# Reading a minibinder interface on TsaE

The surface the binder covers is a stretch of β-sheet and its bordering loops on TsaE, a tRNA threonylcarbamoyladenosine biosynthesis protein from Gammaproteobacteria. The binder, a 66-residue helical miniprotein, lays its first helix across this patch.

Target sequence: MTETHHLADEAETLAFGQVLAGRLEQGGVVYLSGDLGAGKTTLVRGILRAFGFTGRVKSPSYGLIESYELDGLTVHHLDLYRLGHGEEIEYLGLEDLFHGPTLLLIEWPEKGQGYLPAATTVIHLADRVDGGRVLSLAKPGGERREDGKGKREKGKSL

Starting binder: NEEEKKEILRELNDLITQLAELELEIIVKMAVYAFGGNDEVAEELQELKEKARKVKEKIKELAKEL

Backbone model:
Amino acid sequence: MTETHHLADEAETLAFGQVLAGRLEQGGVVYLSGDLGAGKTTLVRGILRAFGFTGRVKSPSYGLIESYELDGLTVHHLDLYRLGHGEEIEYLGLEDLFHGPTLLLIEWPEKGQGYLPAATTVIHLADRVDGGRVLSLAKPGGERREDGKGKREKGKSL
Amino acid sequence: NEEEKKEILRELNDLITQLAELELEIIVKMAVYAFGGNDEVAEELQELKEKARKVKEKIKELAKEL
């Protein structure tokens, strides 16, 4: 199932991150793709704020990972922009990060192709020429099919 | 003029939406490839990347008309 959202500005990108947090409170692996400045880190900030983080959020491009303990959920924010080789991910020990409810938010996932855990949510952000952004979202391998006509014809039209 | 500019901007945003859909599809295929990919998935990724490259070129060319 694919969702598309038009976000008018940075404030709407932040707000959408807060909406997404409600879908991510049980954990998961989120791939965040898009060009520099497309709003990936702003979306992460919105998600973290919804989980109660009130500090400054910046992308951990040099350290690769920044971790947050937020009310029973551990959130790891990864930025692979400066990743030299995918094998470097093995040294992060990602398998060891899953203790209890855990959420991974991975910027530039294509840099780690072949070495990342499978995504439970994939997001792409792109700038529009007239301002704002297009956010596209999918859940790879999910069972839930699109029933975007609301509850009109459950089971028949789907 | 302003009417031509509005039409060009609309066309650019349509292409940007098309590109965004391709880029999402690429990332979805990449996620599948990480845990069980094969030569067919790798070939599909290359085809999608080529489609995305062509849309990017269309955006670049159309933007010159602004």

All structures and changes in binding described here are computed, and none is measured. Each mutant is built on and compared with the baseline, the best design so far. Edits always refer to the binder.

## 1. Positions 13, 23 and 31

What does p.Asn13His/p.Glu23Leu/p.Ala31Arg do?

Prediction: The mutant binds worse in the model. In the baseline, Asn13 rests on target Arg128 and hydrogen-bonds to Asp130 and the Val129 backbone, while binder Glu23 and Ala31 meet target His124 and Tyr31, respectively. The mutant cannot be placed reliably, so no single edit can be blamed.

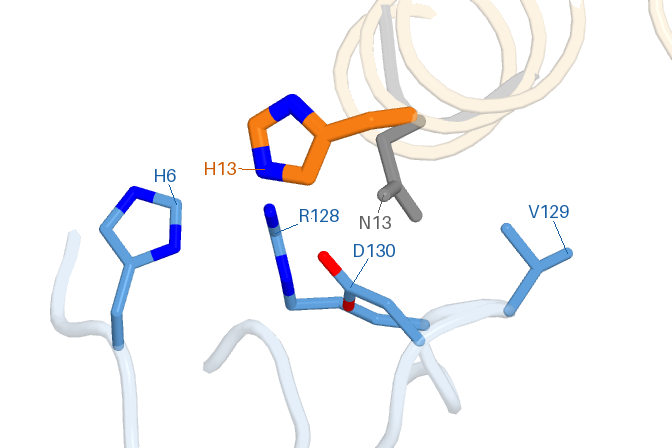
The p.Asn13His edit, laid onto the baseline pose near target Arg128, Val129 and Asp130, with the old side chain gray, the new one orange and target residues blue. Dashes in these pictures mark polar contacts in a single prediction; the text follows the consensus of the predictions, so the two can differ.

## 2. Positions 13, 16 and 23

How do the shorter side chains of p.Asn13Ala/p.Ile16Ala/p.Glu23Asp fare?

Prediction: The calculation disfavors them. Alanine cannot make Asn13's side-chain hydrogen bonds and offers less surface than Ile16 to target Arg128, and aspartate has less reach toward target His124. These are plausible costs, but the pose is too uncertain to confirm them.

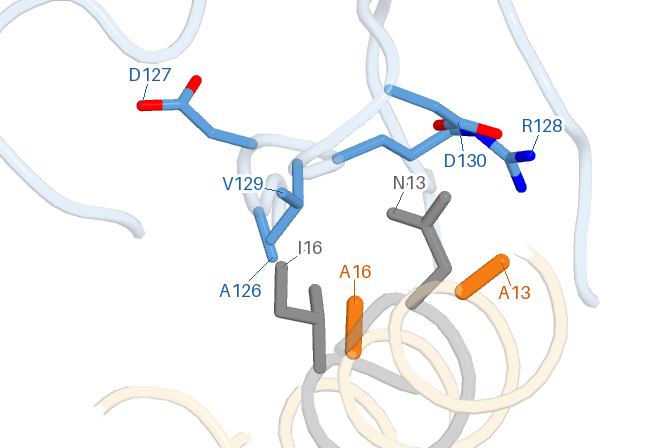
The p.Asn13Ala/p.Ile16Ala edits beside target Ala126 through Asp130.

## 3. Position 35

What happens when p.Phe35Lys trades a ring for a charge?

Prediction: Modelled binding is essentially unchanged. Phe35 lies against target Ala118, whereas lysine finds no lasting partner, and binder Asn13 also loses its hydrogen bond to target Asp130. The ring seems to contribute little. The baseline stays.

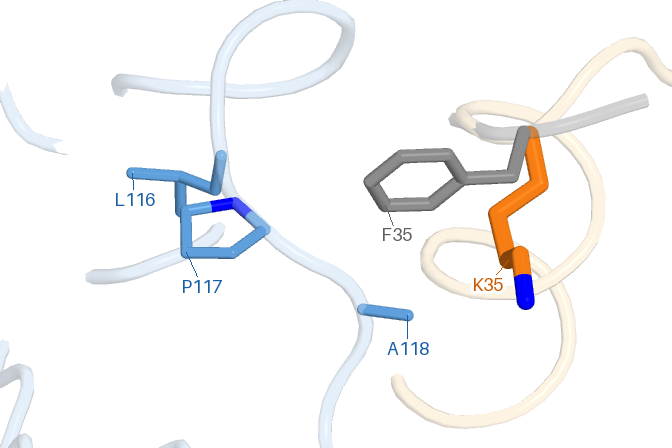
The p.Phe35Lys edit near target Leu116, Pro117 and Ala118.

## 4. Position 31

How much does the added hydroxyl of p.Ala31Ser matter?

Prediction: Predicted affinity increases greatly. Like alanine, binder Ser31 sits against target Tyr31, but it also hydrogen-bonds to the backbone of target Ala119. It probably satisfies an exposed polar group in that loop while adding almost no bulk. This mutant becomes the baseline.

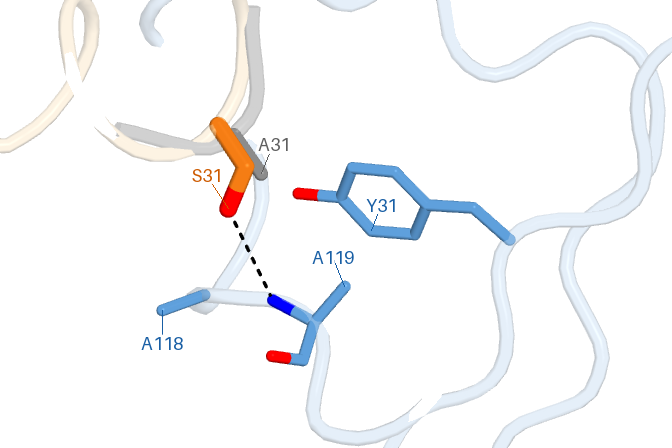
The p.Ala31Ser edit with target Tyr31, Ala118 and Ala119.

## 5. Position 49

What does p.Lys49Arg, on the second helix, do?

Prediction: The predicted effect is neutral. Lys49 has no persistent contact with the target, and the longer arginine only grazes target Gln113, apparently too lightly to matter. The edit is not kept.

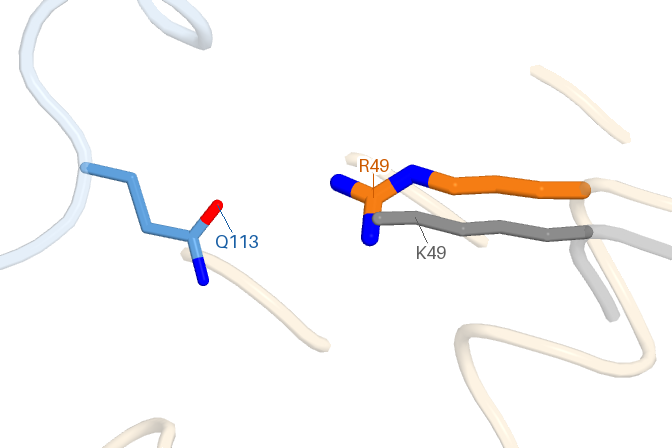
The p.Lys49Arg edit near target Gln113.

## 6. Positions 16 and 23

How does the interface respond to p.Ile16Val/p.Glu23Val?

Prediction: The modelled interface deteriorates. Ile16 leans on target Arg128, but the shorter valine merely brushes target Ala126, Asp127, Val129 and Val134. Val23 still meets target His124, though without glutamate's charge. Either change could account for the loss.

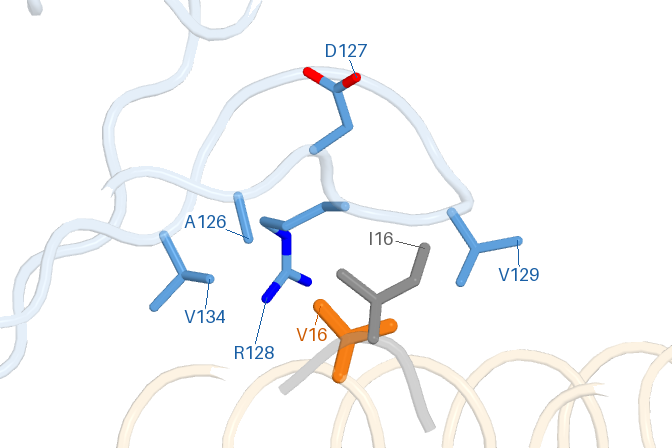
The p.Ile16Val edit among target Ala126 through Val129 and Val134.

## 7. Positions 20 and 35

What follows from p.Ala20Pro/p.Phe35Arg?

Prediction: This mutant is predicted to bind worse. Ala20 only skims the target sheet, while Pro20 presses on target Ala126. Arg35 keeps the contact with target Ala118 and adds hydrogen bonds to the Ala119 and Pro140 backbones. However, the binder shifts, and its Leu12 and Asn13 lose their hold on target Arg128 and Val129. Proline may distort the helix, though the edits are not separated.

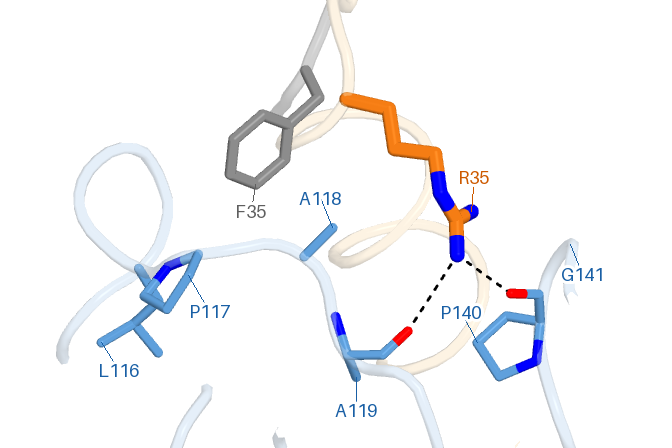
The p.Phe35Arg edit beside target Ala118, Ala119 and Pro140.

## 8. Position 27

What is the effect of moving a branch point with p.Ile27Leu?

Prediction: Computed affinity holds about level. Isoleucine covers target Tyr31, Ser33 and Val122, and leucine keeps the latter two. Binder Ser31 gains packing on target Ala119 and Pro140, while binder Glu21 loses a hydrogen bond to target Thr4. These and other rearrangements seem to cancel, and the baseline stands.

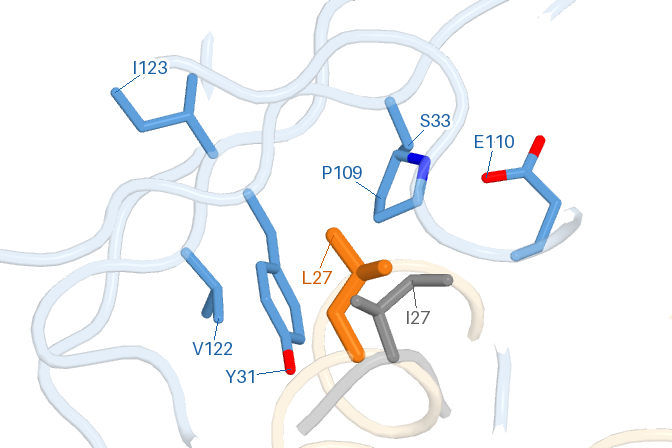
The p.Ile27Leu edit over target Tyr31, Ser33 and Val122.

## 9. Positions 27, 35 and 49

What happens when p.Ile27Leu/p.Phe35Lys/p.Lys49Arg are combined?

Prediction: The modelled interface improves, although each edit was neutral alone. Leu27 now covers target Tyr31, Ser33 and Val122, as isoleucine did. Lys35 takes over the ring's contact with target Ala118, and Arg49 makes a new hydrogen bond to target Gln113. Binder Ser31 again gains target Ala119 and Pro140. Small benefits may be reinforcing one another, and all three edits are carried forward.

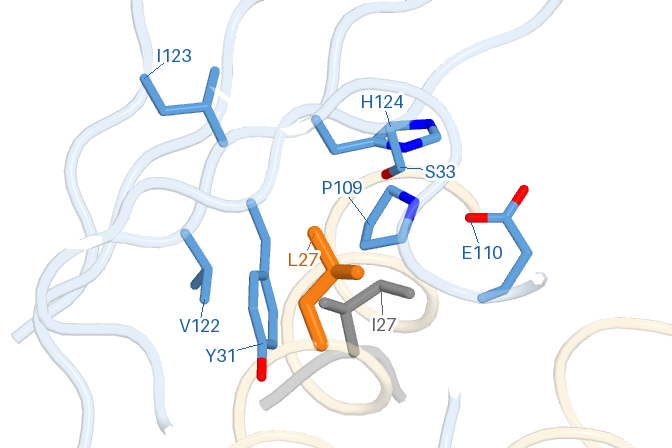
The p.Ile27Leu edit of this mutant, with target Tyr31, Ser33 and Val122.

## 10. Positions 20 and 27

What does p.Ala20Trp/p.Leu27Ile do to binding?

Prediction: Predicted affinity decreases sharply, and no dependable pose emerges. In the baseline, Ala20 lies just off target His124 and Ser136, and Leu27 sits on target Tyr31, Ser33 and Val122. Isoleucine served at position 27 in earlier baselines, so crowding by tryptophan is the likelier cause, though unproven.

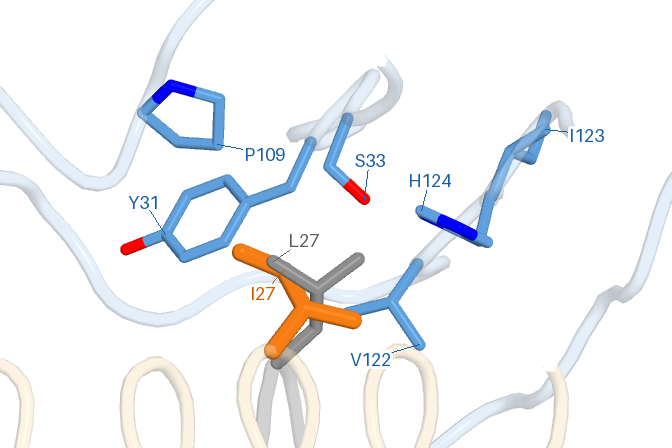
The p.Leu27Ile edit near target Tyr31, Ser33 and Val122.

## 11. Positions 23, 24 and 34

How does p.Glu23Ile/p.Leu24Phe/p.Ala34Asn compare?

Prediction: It is strongly disfavored by the calculation. Ile23 stays on target His124, and Phe24 keeps leucine's contacts with target Thr2, Val122 and Ser136 through Ala138, but loses Ile123. Asn34 trades target Ala118 for packing on Leu116 and hydrogen bonds to Tyr31 and the Gly114 backbone. Meanwhile, binder Leu9 and Asn13 lose contacts with target Val129. Added bulk may lever that end of the helix away.

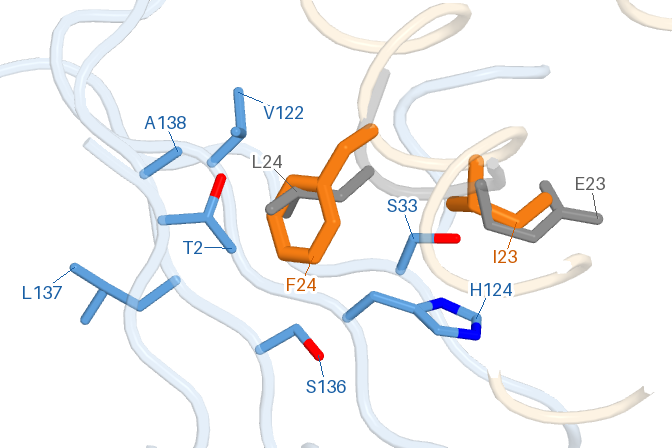
The p.Leu24Phe and p.Glu23Ile edits over target Val122, His124 and Ser136 through Ala138.

## 12. Position 27

What comes of placing an amide here with p.Leu27Asn?

Prediction: The predicted effect is negative. Asparagine hydrogen-bonds to target Ser33 and still touches Val122, but gives up leucine's packing on target Tyr31. Since leucine and isoleucine both work here, nonpolar cover appears to be worth more than this hydrogen bond.

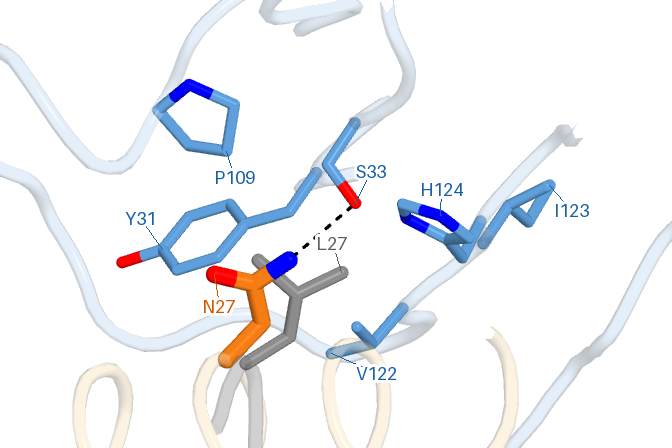
The p.Leu27Asn edit with target Tyr31, Ser33 and Val122.

## 13. Position 34

How does the large ring of p.Ala34Tyr fare?

Prediction: The mutant is expected to bind worse. Alanine sits against target Ala118, whereas tyrosine makes only glancing contact with it and Gly114. Binder Lys35 leaves target Ala118 for Gly114, Tyr115 and a salt bridge with Glu90. The ring probably disturbs a close fit that these new contacts cannot replace.

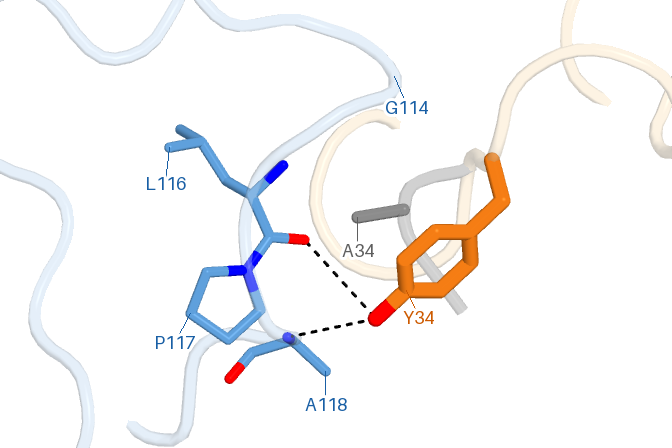
The p.Ala34Tyr edit near target Gly114 and Ala118, with the old binder laid onto the new pose.

## 14. Position 35

What does an aromatic side chain bring in p.Lys35Tyr?

Prediction: Predicted affinity decreases. Tyrosine keeps lysine's contact with target Ala118, adds Pro117 and hydrogen-bonds to the Ala118 backbone. The contacts do not explain the decline, particularly as phenylalanine and lysine were earlier about equal.

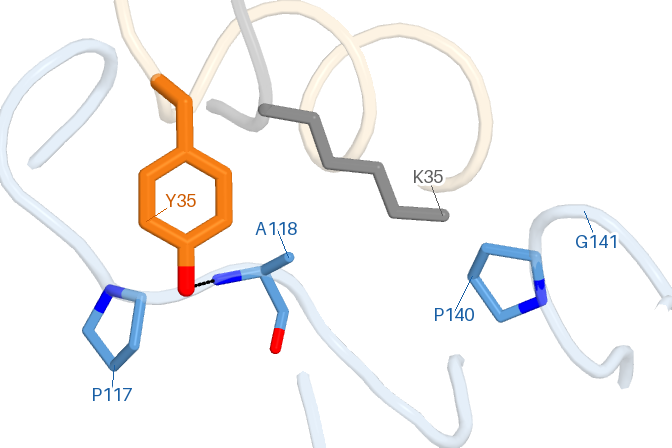
The p.Lys35Tyr edit beside target Pro117 and Ala118.

## 15. Positions 9 and 28

What happens when p.Leu9Lys/p.Val28Glu replaces nonpolar residues with charged ones?

Prediction: The pair is favored by the calculation. Lys9 rests on target Val129 as leucine did, and position 28 moves from target Pro140 to Ala138. Both new side chains can pack with their carbon stems and leave their charges in water, which may suit the rim of the interface. The contacts alone do not show the source of the gain. Both edits join the baseline.

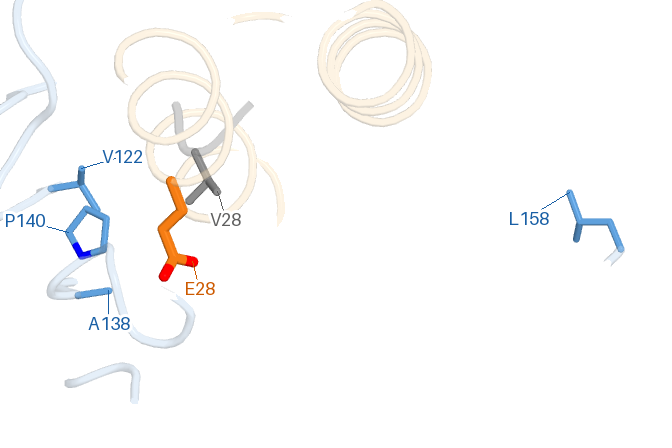
The p.Val28Glu edit near target Ala138 and Pro140.

## 16. Position 23

What does p.Glu23Met do on its own?

Prediction: The modelled interface deteriorates severely. Glu23 lies against target His124, but the mutant adopts a different pose, with Met23 on target Ala15 and Phe16. Glutamate may help specify where the helix docks, perhaps because its charge discourages burial on other, greasier patches. Every earlier mutant replacing it also fared worse, though always with other edits.

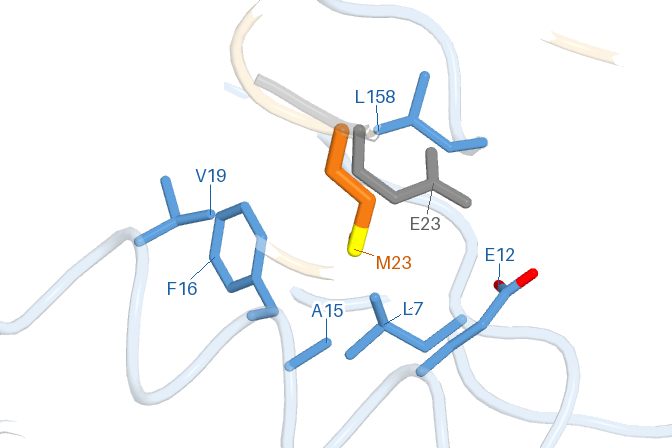
The p.Glu23Met edit near target Ala15 and Phe16, with the old binder laid onto the new pose.

## 17. Positions 17 and 24

What is the outcome of p.Thr17Asp/p.Leu24Val?

Prediction: The predicted effect is positive. Thr17 has no regular partner, but aspartate hydrogen-bonds to target His6 and forms a salt bridge with Arg128. Val24 retains only target Ser136 and Leu137 from leucine's broad footprint, while binder Ile16 and Ala20 gain packing on target Arg128 and Val134. The charge pair may help, and valine may let the helix settle closer, but neither is tested alone. Both are kept.

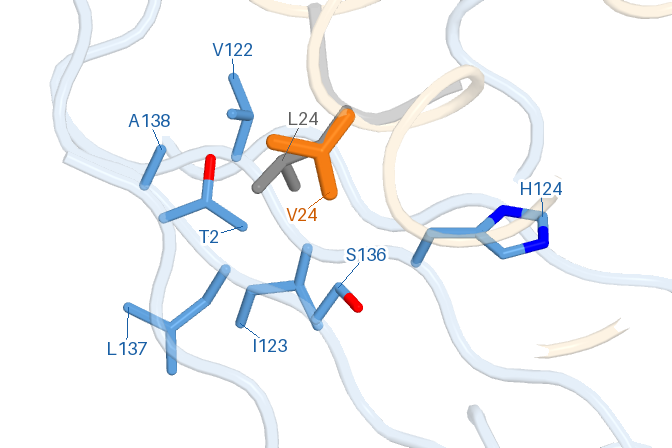
The p.Leu24Val edit over target Val122, Ser136 and Leu137.

## The best design

Mutant 17 is the best overall, with a confidently modelled interface, and is predicted to bind far better than the starting design. It carries p.Leu9Lys/p.Thr17Asp/p.Leu24Val/p.Ile27Leu/p.Val28Glu/p.Ala31Ser/p.Phe35Lys/p.Lys49Arg.

Final binder: NEEEKKEIKRELNDLIDQLAELEVEILEKMSVYAKGGNDEVAEELQELREKARKVKEKIKELAKEL

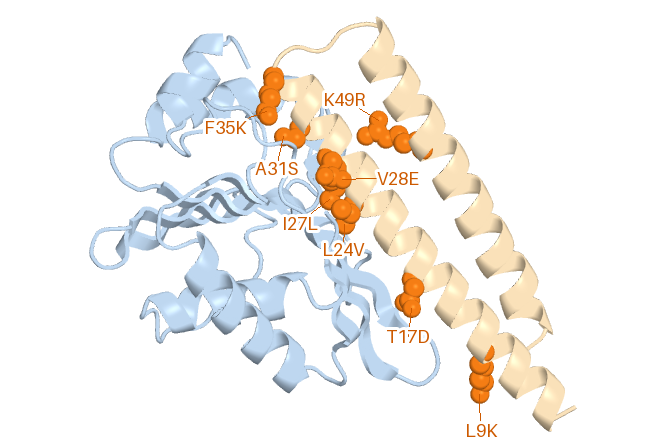
The final complex, with the target pale blue, the binder pale orange and side chains that differ from the start as orange spheres.

## What TsaE wants from a binder

The predictions favor a first helix held at both ends. At one end, binder Lys9, Leu12, Asn13 and Ile16 lie along target Arg128 and Val129, with Asn13 bonding to the loop backbone and an acid at position 17 reaching target His6 and Arg128. At the other, binder Ser31 offers a small hydroxyl to the target Ala119 backbone, the clearest single gain.

Between them, the calculations favor glutamate at binder position 23 against target His124, a modest aliphatic residue at 24, and leucine or isoleucine at 27 over target Tyr31, Ser33 and Val122. Binder Met30, never varied, covers target Tyr31, Pro109, Glu110 and Gln113. Alanine appears to suit binder positions 20 and 34. Charges at 9, 28, 35 and 49 are favored only as parts of combinations.

The predictions argue against methionine at 23, asparagine at 27 and tyrosine at 34 or 35. Less certainly, they disfavor other replacements at 13, 16 and 23, proline or tryptophan at 20, and phenylalanine at 24. Several disfavored mutants gain hydrogen bonds, so a new contact seems most useful when the rest of the helix stays seated.